Designing a nanobody against a DUF4333 domain-containing protein

The target is a DUF4333 domain-containing protein from the bacterial family Geodermatophilaceae. Its site centres on a short strand, together with neighbouring loops and part of a helix.

Target sequence: MALAVLVVVAASTMSSPLGGTRLDPAAVERAVADQFEDREGVALELSCADELPVRDGATYSCAGRTVDGEPVTISITLTGEDGDYTWAAS

Starting nanobody: EVQLVESGGGLVQAGGSLRLSCAASGFLSGNNLMTWYRQAPGKEREWVAAIDTDGTANYADSVKGRFTISRDNSKNTVYLQMNSLKPEDTAVYYCNVEDRLTPVLIKDYWGQGTQVTVSS

Modelled complex:
């Protein structure tokens, strides 16, 4: 797509910020970490990418680590265009 | 659907002033961030200044002391007062609004830009 080069219109993220909807990474990190602790009985520190665009079916990986040191990968999957998502640990 | 309308650009001599405006049509939530970016030909886009709904403003070092961002929440309009303009301020200035729709959901809007040209 010409948009990578079309950043002539927008340099860095100008080619990506044509407008759109995204999840707030900090809010997702808090919500998922809370839900993980409720399910697993151990606290999780979670770090997601700086941008989580909303697109039906999009999946993003977040790096997690339990407080006892175990690495956990969290998958965030968007369901629809309204900011609903599911998540899974692996 | 929110649309952004930018105005106030133009040609000005170095040392002069311009005031940019960006009005959002439609409804924004009560929690949004209004930002000015600029892009000169052949250069990467540069963040210039931002102001939140509470009126807290932040500036890039290159414009601090010369530019003032402000907003009128009743009109959903952001302004950029640009004083002591220099040729290196020449760029297309873009308005961006990040509207927080829910605790987790942010929607971005962009204007089409307004040209500012500062002649020496």
């Amino acid at each position: 797509m010409a948009l990578a080069v079309l950043v002539v219109v927008a340099a860095s993220t100008m080619s990506s910020p044509l407008g759109g909807t995204r999840l707030d990474p900090a809010a997702v990190e808090r919500a998922v970490a809370d839900q993980f602790e409720d399910r697993e009985g151990v606290a999780l520190e979670l770090s997601c990418a700086d941008e989580l665009p909303v697109r039906d079916g999009a999946t993003y990986s977040c790096a997690g680590r339990t407080v006892d040191g175990e690495p956990v990968t969290i998958s965030i999957t968007l369901t629809g265009e309204d900011g609903d998502y599911t998540w899974a640990a692996s | 659907e929110v649309q952004l309308v930018e105005s106030g650009g133009g040609l000005v001599q170095a040392g002069g002033s311009l005031r940019l405006s960006c009005a959002a049509s439609g409804f924004l939530s009560g929690n949004n961030l209004m930002t000015w970016y600029r892009q000169a030909p052949g250069k990467e886009r540069e963040w210039v200044a931002a102001i939140d709904t509470d009126g807290t403003a932040n500036y890039a070092d290159s414009v601090k002391g010369r530019f003032t961002i402000s907003r009128d929440n009743s009109k959903n309009t952001v302004y950029l007062q640009m004083n002591s303009l220099k040729p290196e301020d020449t760029a297309v200035y873009y308005c961006n609004v990040e509207d927080r729709l829910t605790p987790v959901l942010i929607k971005d809007y962009w204007g089409q830009g307004t040209q500012v040209t500062v002649s020496s």

All structures and effects on binding described here come from computer modelling, and none has been measured. Residues are numbered sequentially along each chain, not by an antibody scheme.

In the starting model, the binder's third hypervariable loop, CDR3, lies along the target strand. Binder Val104, Ile106 and Asp108 form backbone hydrogen bonds with target Asp24, Arg22 and Gly20, respectively. Salt bridges link binder Glu98 and Asp108 to target Arg22, and binder Arg100 to target Asp24. Trp110, in the binder's framework, rests against target Pro17 and Leu18. Every swap is made in the binder, starting from the best design so far, and is judged against that design.

1. What does leucine in place of Lys107, in CDR3, do to the starting design? Result: It is predicted to impair binding severely. The lysine only grazes target Gly20 and Thr21, yet with leucine the model cannot place the binder reliably. Such light contacts do not explain so large a loss. Lys107 stays.

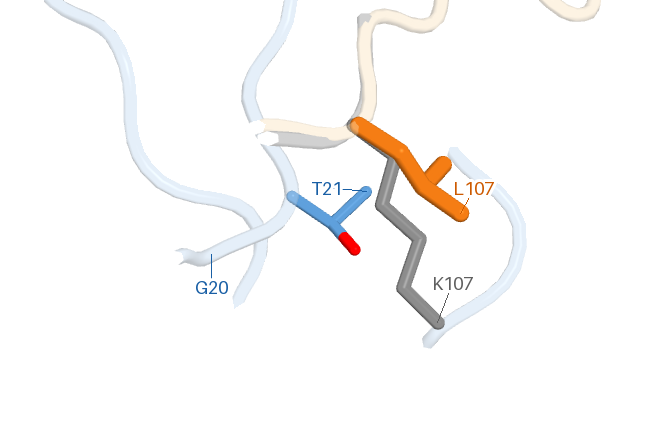
Leucine (orange) in place of binder Lys107 (gray), with target Gly20 and Thr21 in blue. These views use one predicted model apiece and draw its polar contacts as dashes; the text follows the consensus of the predictions, so the two can differ.

2. How does valine in place of Leu105, also in CDR3, fare? Result: The calculation favors it, and this variant becomes the best design so far. Leucine lies against target Thr21 and Gly83, whereas valine keeps only the Gly83 contact. Valine is shorter and branches at its beta carbon, which suits an extended backbone, so it may fit more easily beside the target strand.

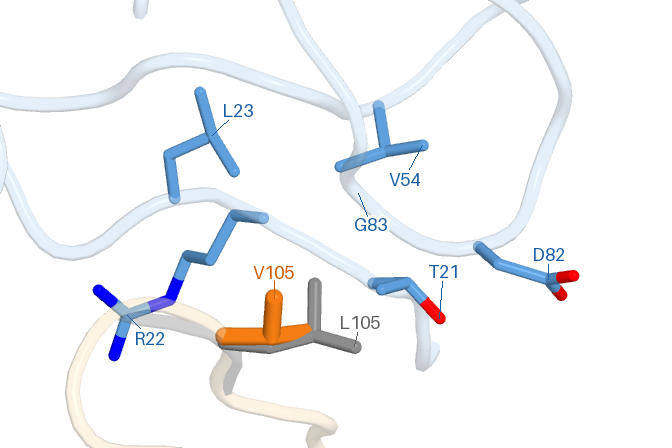
Valine in place of binder Leu105, with target Thr21, Gly83 and nearby residues.

3. What follows from serine in place of the new Val105? Result: Binding is predicted to be impaired. Serine merely brushes target Thr21 to Leu23, Asp82 and Gly83. The binder shifts, and its Val104 trades contact with target Leu23 for Val28. A small polar side chain probably offers too little surface to sit firmly against Gly83.

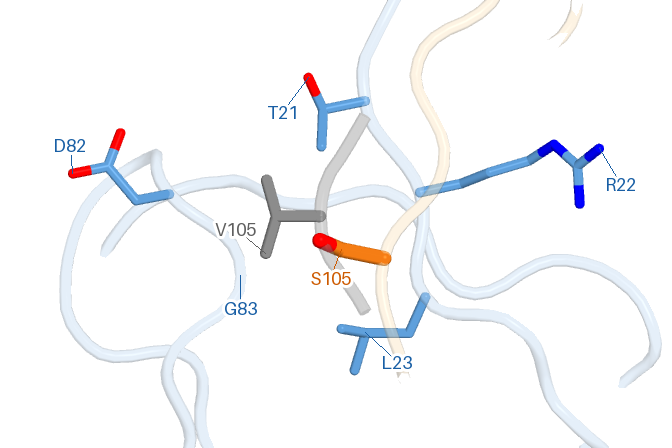
Serine in place of binder Val105, with target Thr21 to Leu23, Asp82 and Gly83.

4. How does isoleucine in place of Val105 compare? Result: It is disfavored by the calculation. Contact with target Gly83 persists, binder Lys107 now leans on target Thr21, and binder Asp108 gains a hydrogen bond to the backbone of target Gly20. These gains do not account for the outcome. Since isoleucine is also beta-branched, its extra carbon may simply exceed the comfortable space.

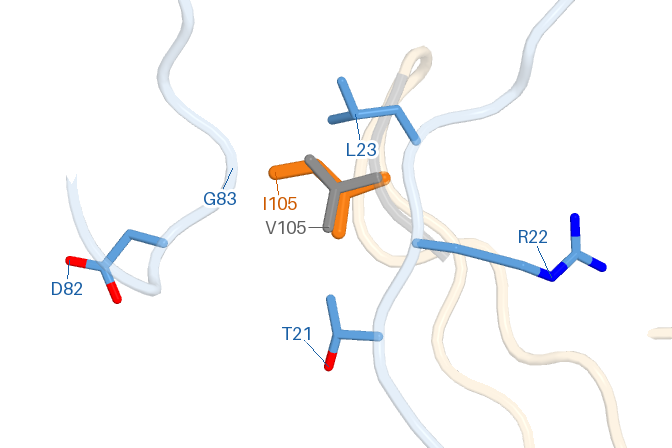
Isoleucine in place of binder Val105, with target Thr21 to Leu23, Asp82 and Gly83.

5. What about isoleucine in place of Val104, the preceding CDR3 residue? Result: Predicted binding is essentially unchanged, so valine is retained. Both residues nestle against target Leu23 and Ala27 and make the backbone hydrogen bond with Asp24. Isoleucine also reaches target Tyr85, suggesting that this nonpolar patch has room for another carbon but gains little from it.

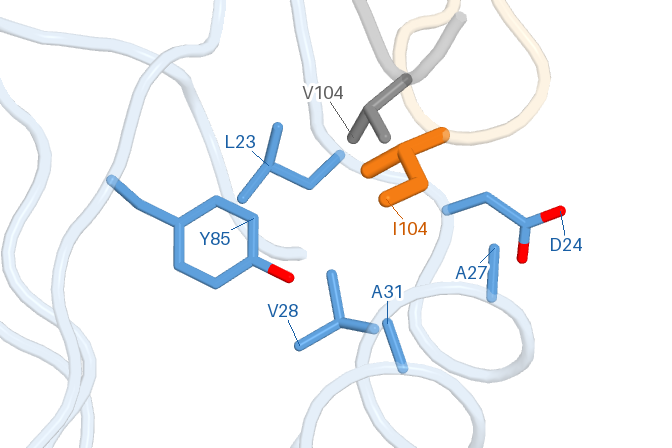
Isoleucine in place of binder Val104, with target residues including Leu23, Asp24, Ala27 and Tyr85.

6. What is the effect of threonine in place of Arg100, early in CDR3? Result: The calculation strongly disfavors the swap. Arginine forms a salt bridge with target Asp24, while the threonine variant has no dependable bound arrangement. Short and uncharged, threonine presumably cannot stand in for a long cation reaching toward a carboxylate.

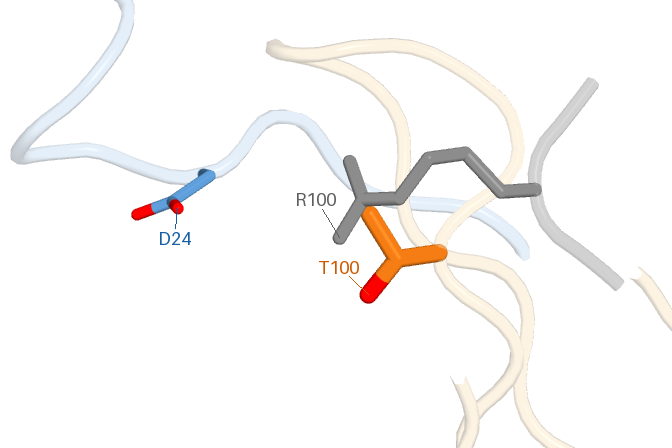
Threonine in place of binder Arg100, with target Asp24.

7. How does the design respond to tryptophan in place of Val105? Result: The swap is predicted to impair binding greatly. Where valine sits against target Gly83, tryptophan leaves the model unsure how the proteins meet. Its large indole ring probably cannot fit while the flanking binder residues keep their backbone hydrogen bonds.

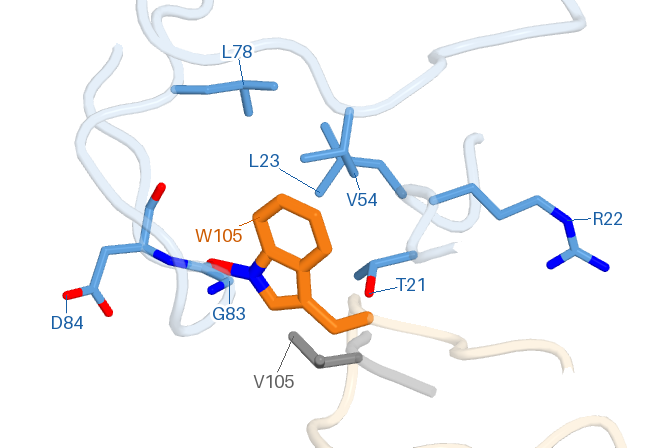
Tryptophan in place of binder Val105, with target residues including Leu23, Val54, Leu78 and Gly83.

8. What happens with methionine in place of Asp108, near the end of CDR3? Result: This variant is heavily disfavored by the calculation. The backbone hydrogen bond with target Gly20 survives, but the salt bridge to target Arg22 gives way to simple packing against that arginine, and the binder moves. A plausible reading is that flexible methionine surrenders a charge pair and supplies too little in exchange.

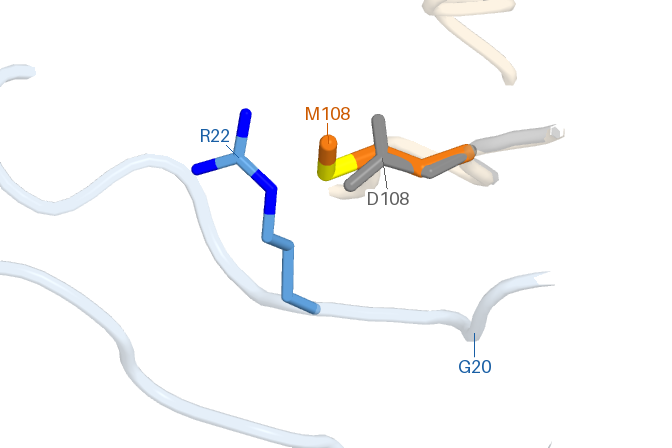
Methionine in place of binder Asp108, with target Gly20 and Arg22 and the earlier binder superimposed on the new pose.

9. Where does tyrosine in place of Val104 lead? Result: It is predicted to impair binding. Tyrosine preserves the backbone hydrogen bond with target Asp24 and the contact with Ala27, but it loses Leu23 and meets Ala31 as the binder repositions. The ring seems too large to tuck between the target's strand and helix as valine does.

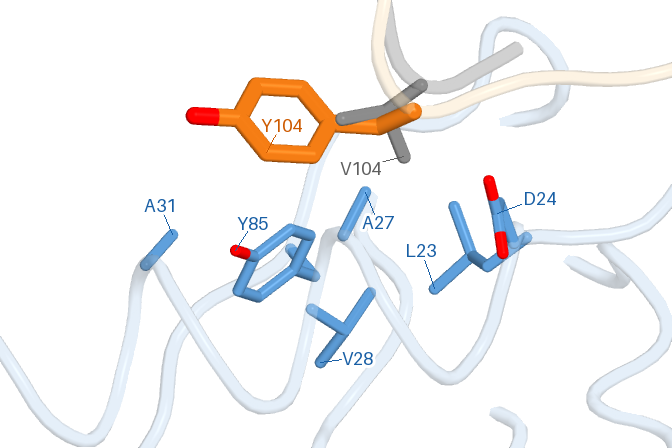
Tyrosine in place of binder Val104, with target residues including Leu23, Asp24, Ala27 and Ala31.

10. How does valine in place of Arg100 turn out? Result: Predicted binding is severely impaired. Valine cannot reproduce the salt bridge to target Asp24, and no trustworthy complex emerges. It resembles threonine in shape but is nonpolar, so their shared outcome points to the missing charge or reach of arginine.

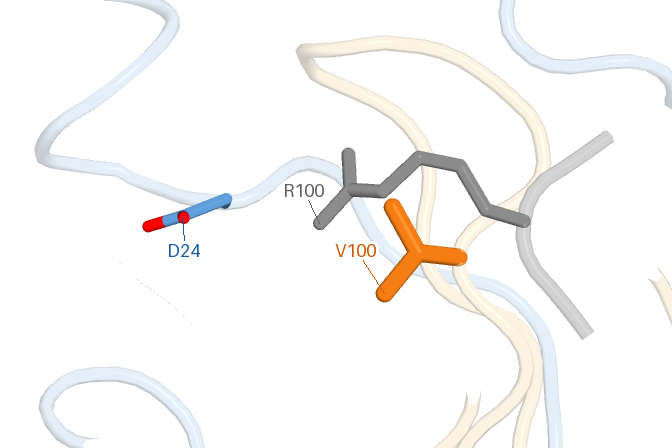
Valine in place of binder Arg100, with target Asp24.

11. What comes of glycine in place of Val104? Result: The calculation disfavors it by a wide margin, and the binder's position becomes uncertain. Glycine could in principle keep the backbone hydrogen bond with target Asp24, but it has no side chain to cover Leu23 and Ala27. Lost packing and a more flexible loop may both contribute.

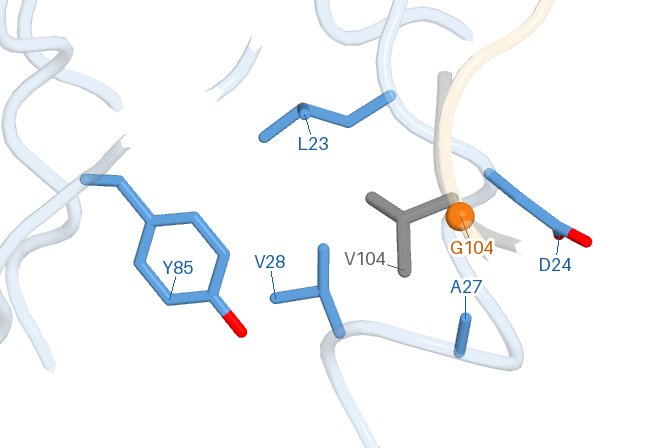
Glycine in place of binder Val104, with target Leu23, Asp24, Ala27, Val28 and Tyr85.

12. And what of glycine in place of Arg100? Result: It is predicted to impair binding sharply. Removing the side chain removes the partner of target Asp24, and the model finds no convincing placement. Flexibility could play a part, but threonine and valine fare similarly, making the lost salt bridge the simpler inference.

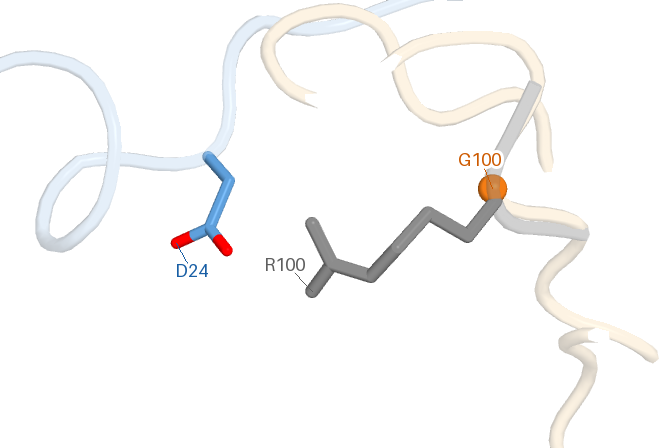
Glycine in place of binder Arg100, with target Asp24 and the variant superimposed on the earlier design's pose.

13. What does lysine in place of Val105 bring? Result: The swap is strongly disfavored by the calculation. Valine's compact contact with target Gly83 is replaced by a complex too uncertain to interpret. Lysine is long and charged, and it would likely pay both for crowding and for shedding water in a close-fitting spot.

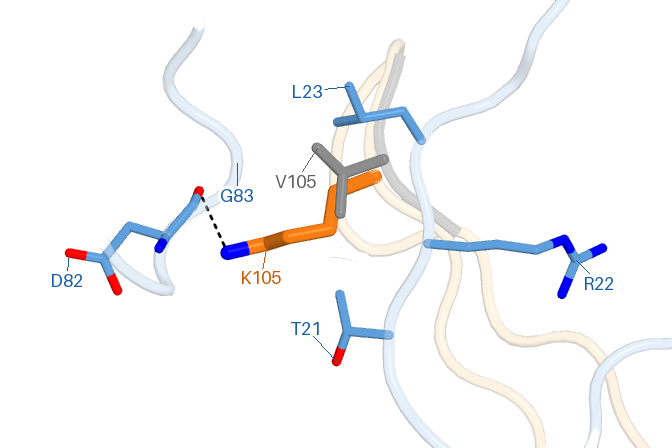
Lysine in place of binder Val105, with target Thr21 to Leu23, Asp82 and Gly83.

14. How does histidine in place of Val105 perform? Result: It is predicted to impair binding substantially. No reliable binding geometry is found, so there are no new contacts to compare with valine's on target Gly83. A rigid polar ring appears ill suited to a position where even leucine and isoleucine trail valine.

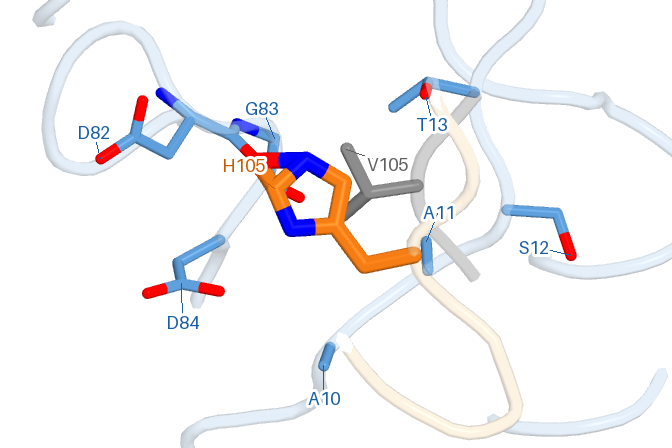
Histidine in place of binder Val105, with target Ala10 to Thr13 and Asp82 to Asp84.

15. What is the outcome of glutamate in place of Asp108? Result: The swap is predicted to improve binding and joins Val105 in the best design so far. Glutamate keeps both the backbone hydrogen bond with target Gly20 and the salt bridge with Arg22, while the binder shifts. With the partners unchanged, the extra methylene may allow the same interactions in a more relaxed geometry.

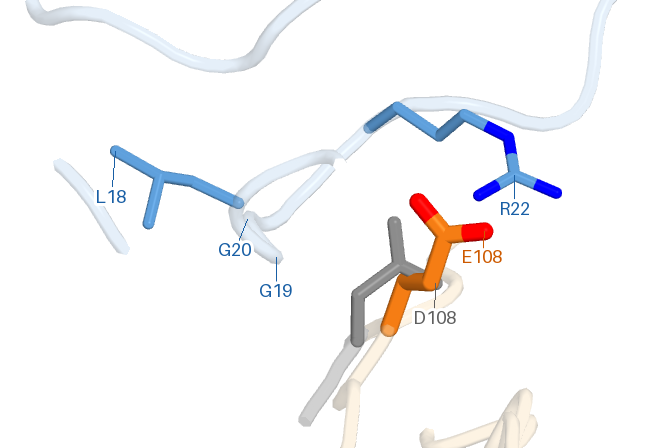
Glutamate in place of binder Asp108, with target Leu18, Gly19, Gly20 and Arg22.

16. What happens with tryptophan in place of the new Glu108? Result: It is favored by the calculation and is carried forward. The salt bridge to target Arg22 goes, but tryptophan lies across target Gly19, Gly20 and Thr21 and keeps the Gly20 backbone hydrogen bond. As the binder resettles, its Lys107 presses against and hydrogen bonds to target Thr21, its Trp110 gains a backbone hydrogen bond with target Leu18, and its Ile106 loses contact with target Asp24. Glycines leave the backbone exposed to a flat ring, and this fit, with the new bonds nearby, may repay the lost charge pair as methionine does not.

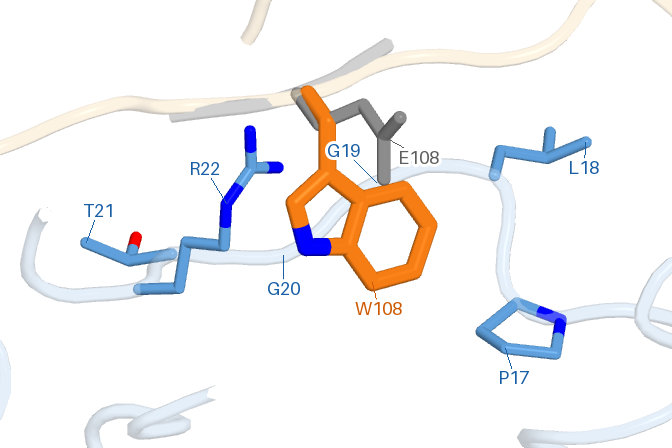
Tryptophan in place of binder Glu108, with target Pro17 to Arg22.

17. How does tyrosine in place of Arg100 fare? Result: The calculation disfavors it, and arginine stays. The salt bridge with target Asp24 disappears, and tyrosine finds no lasting contact of its own. Binder Ile106 regains its packing against target Asp24, as does binder Trp110 against target Leu18, but these contacts apparently do not make up for the charge pair.

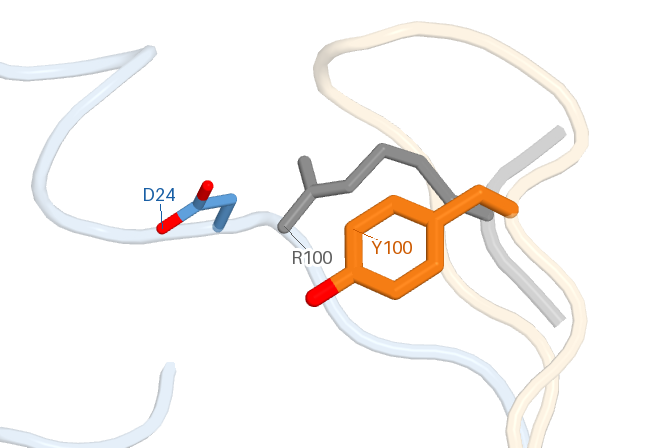
Tyrosine in place of binder Arg100, with target Asp24.

The best design overall is variant 16, with valine in place of Leu105 and tryptophan in place of Asp108. It is predicted to bind far better than the starting nanobody, and its interface is modelled with confidence.

Final sequence: EVQLVESGGGLVQAGGSLRLSCAASGFLSGNNLMTWYRQAPGKEREWVAAIDTDGTANYADSVKGRFTISRDNSKNTVYLQMNSLKPEDTAVYYCNVEDRLTPVVIKWYWGQGTQVTVSS

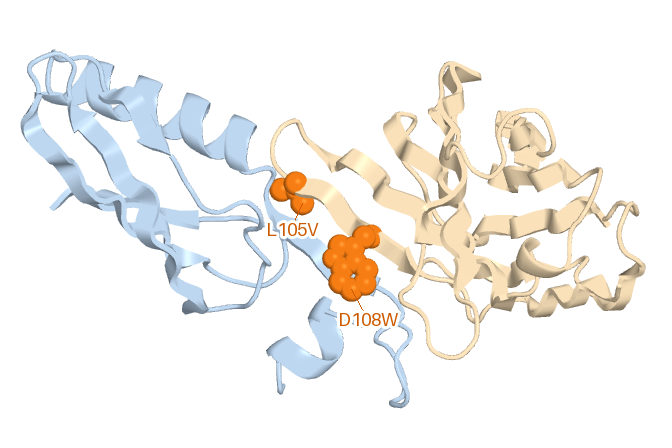
The whole final complex, with the target pale blue, the binder pale orange and the changed binder side chains, Val105 and Trp108, as orange spheres.

For this target, the predictions favor a binder that runs alongside the exposed strand. Binder positions 104, 106, 108 and 110 make backbone hydrogen bonds with target Asp24, Arg22, Gly20 and Leu18, respectively. Charge pairs add to this, with binder Arg100 meeting target Asp24 and binder Glu98 meeting target Arg22. Every replacement tried for Arg100 is uncharged and disfavored. Binder Lys107, which ends up hydrogen bonded to target Thr21, is much preferred to leucine. Binder Glu98, Ile106 and Trp110 are never varied, so their side-chain preferences remain open.

Elsewhere the calculation favors a close match of shape. Binder position 104 suits valine or isoleucine against target Leu23 and Ala27, with glycine and tyrosine best avoided. Position 105 is stricter: valine against target Gly83 outperforms serine, leucine and isoleucine, while lysine, histidine and tryptophan are heavily disfavored. Position 108 accepts an acid paired with target Arg22, preferably glutamate, and fares poorly with methionine. Of the residues tried there, the predictions most favor a broad tryptophan ring laid over the target's pair of glycines.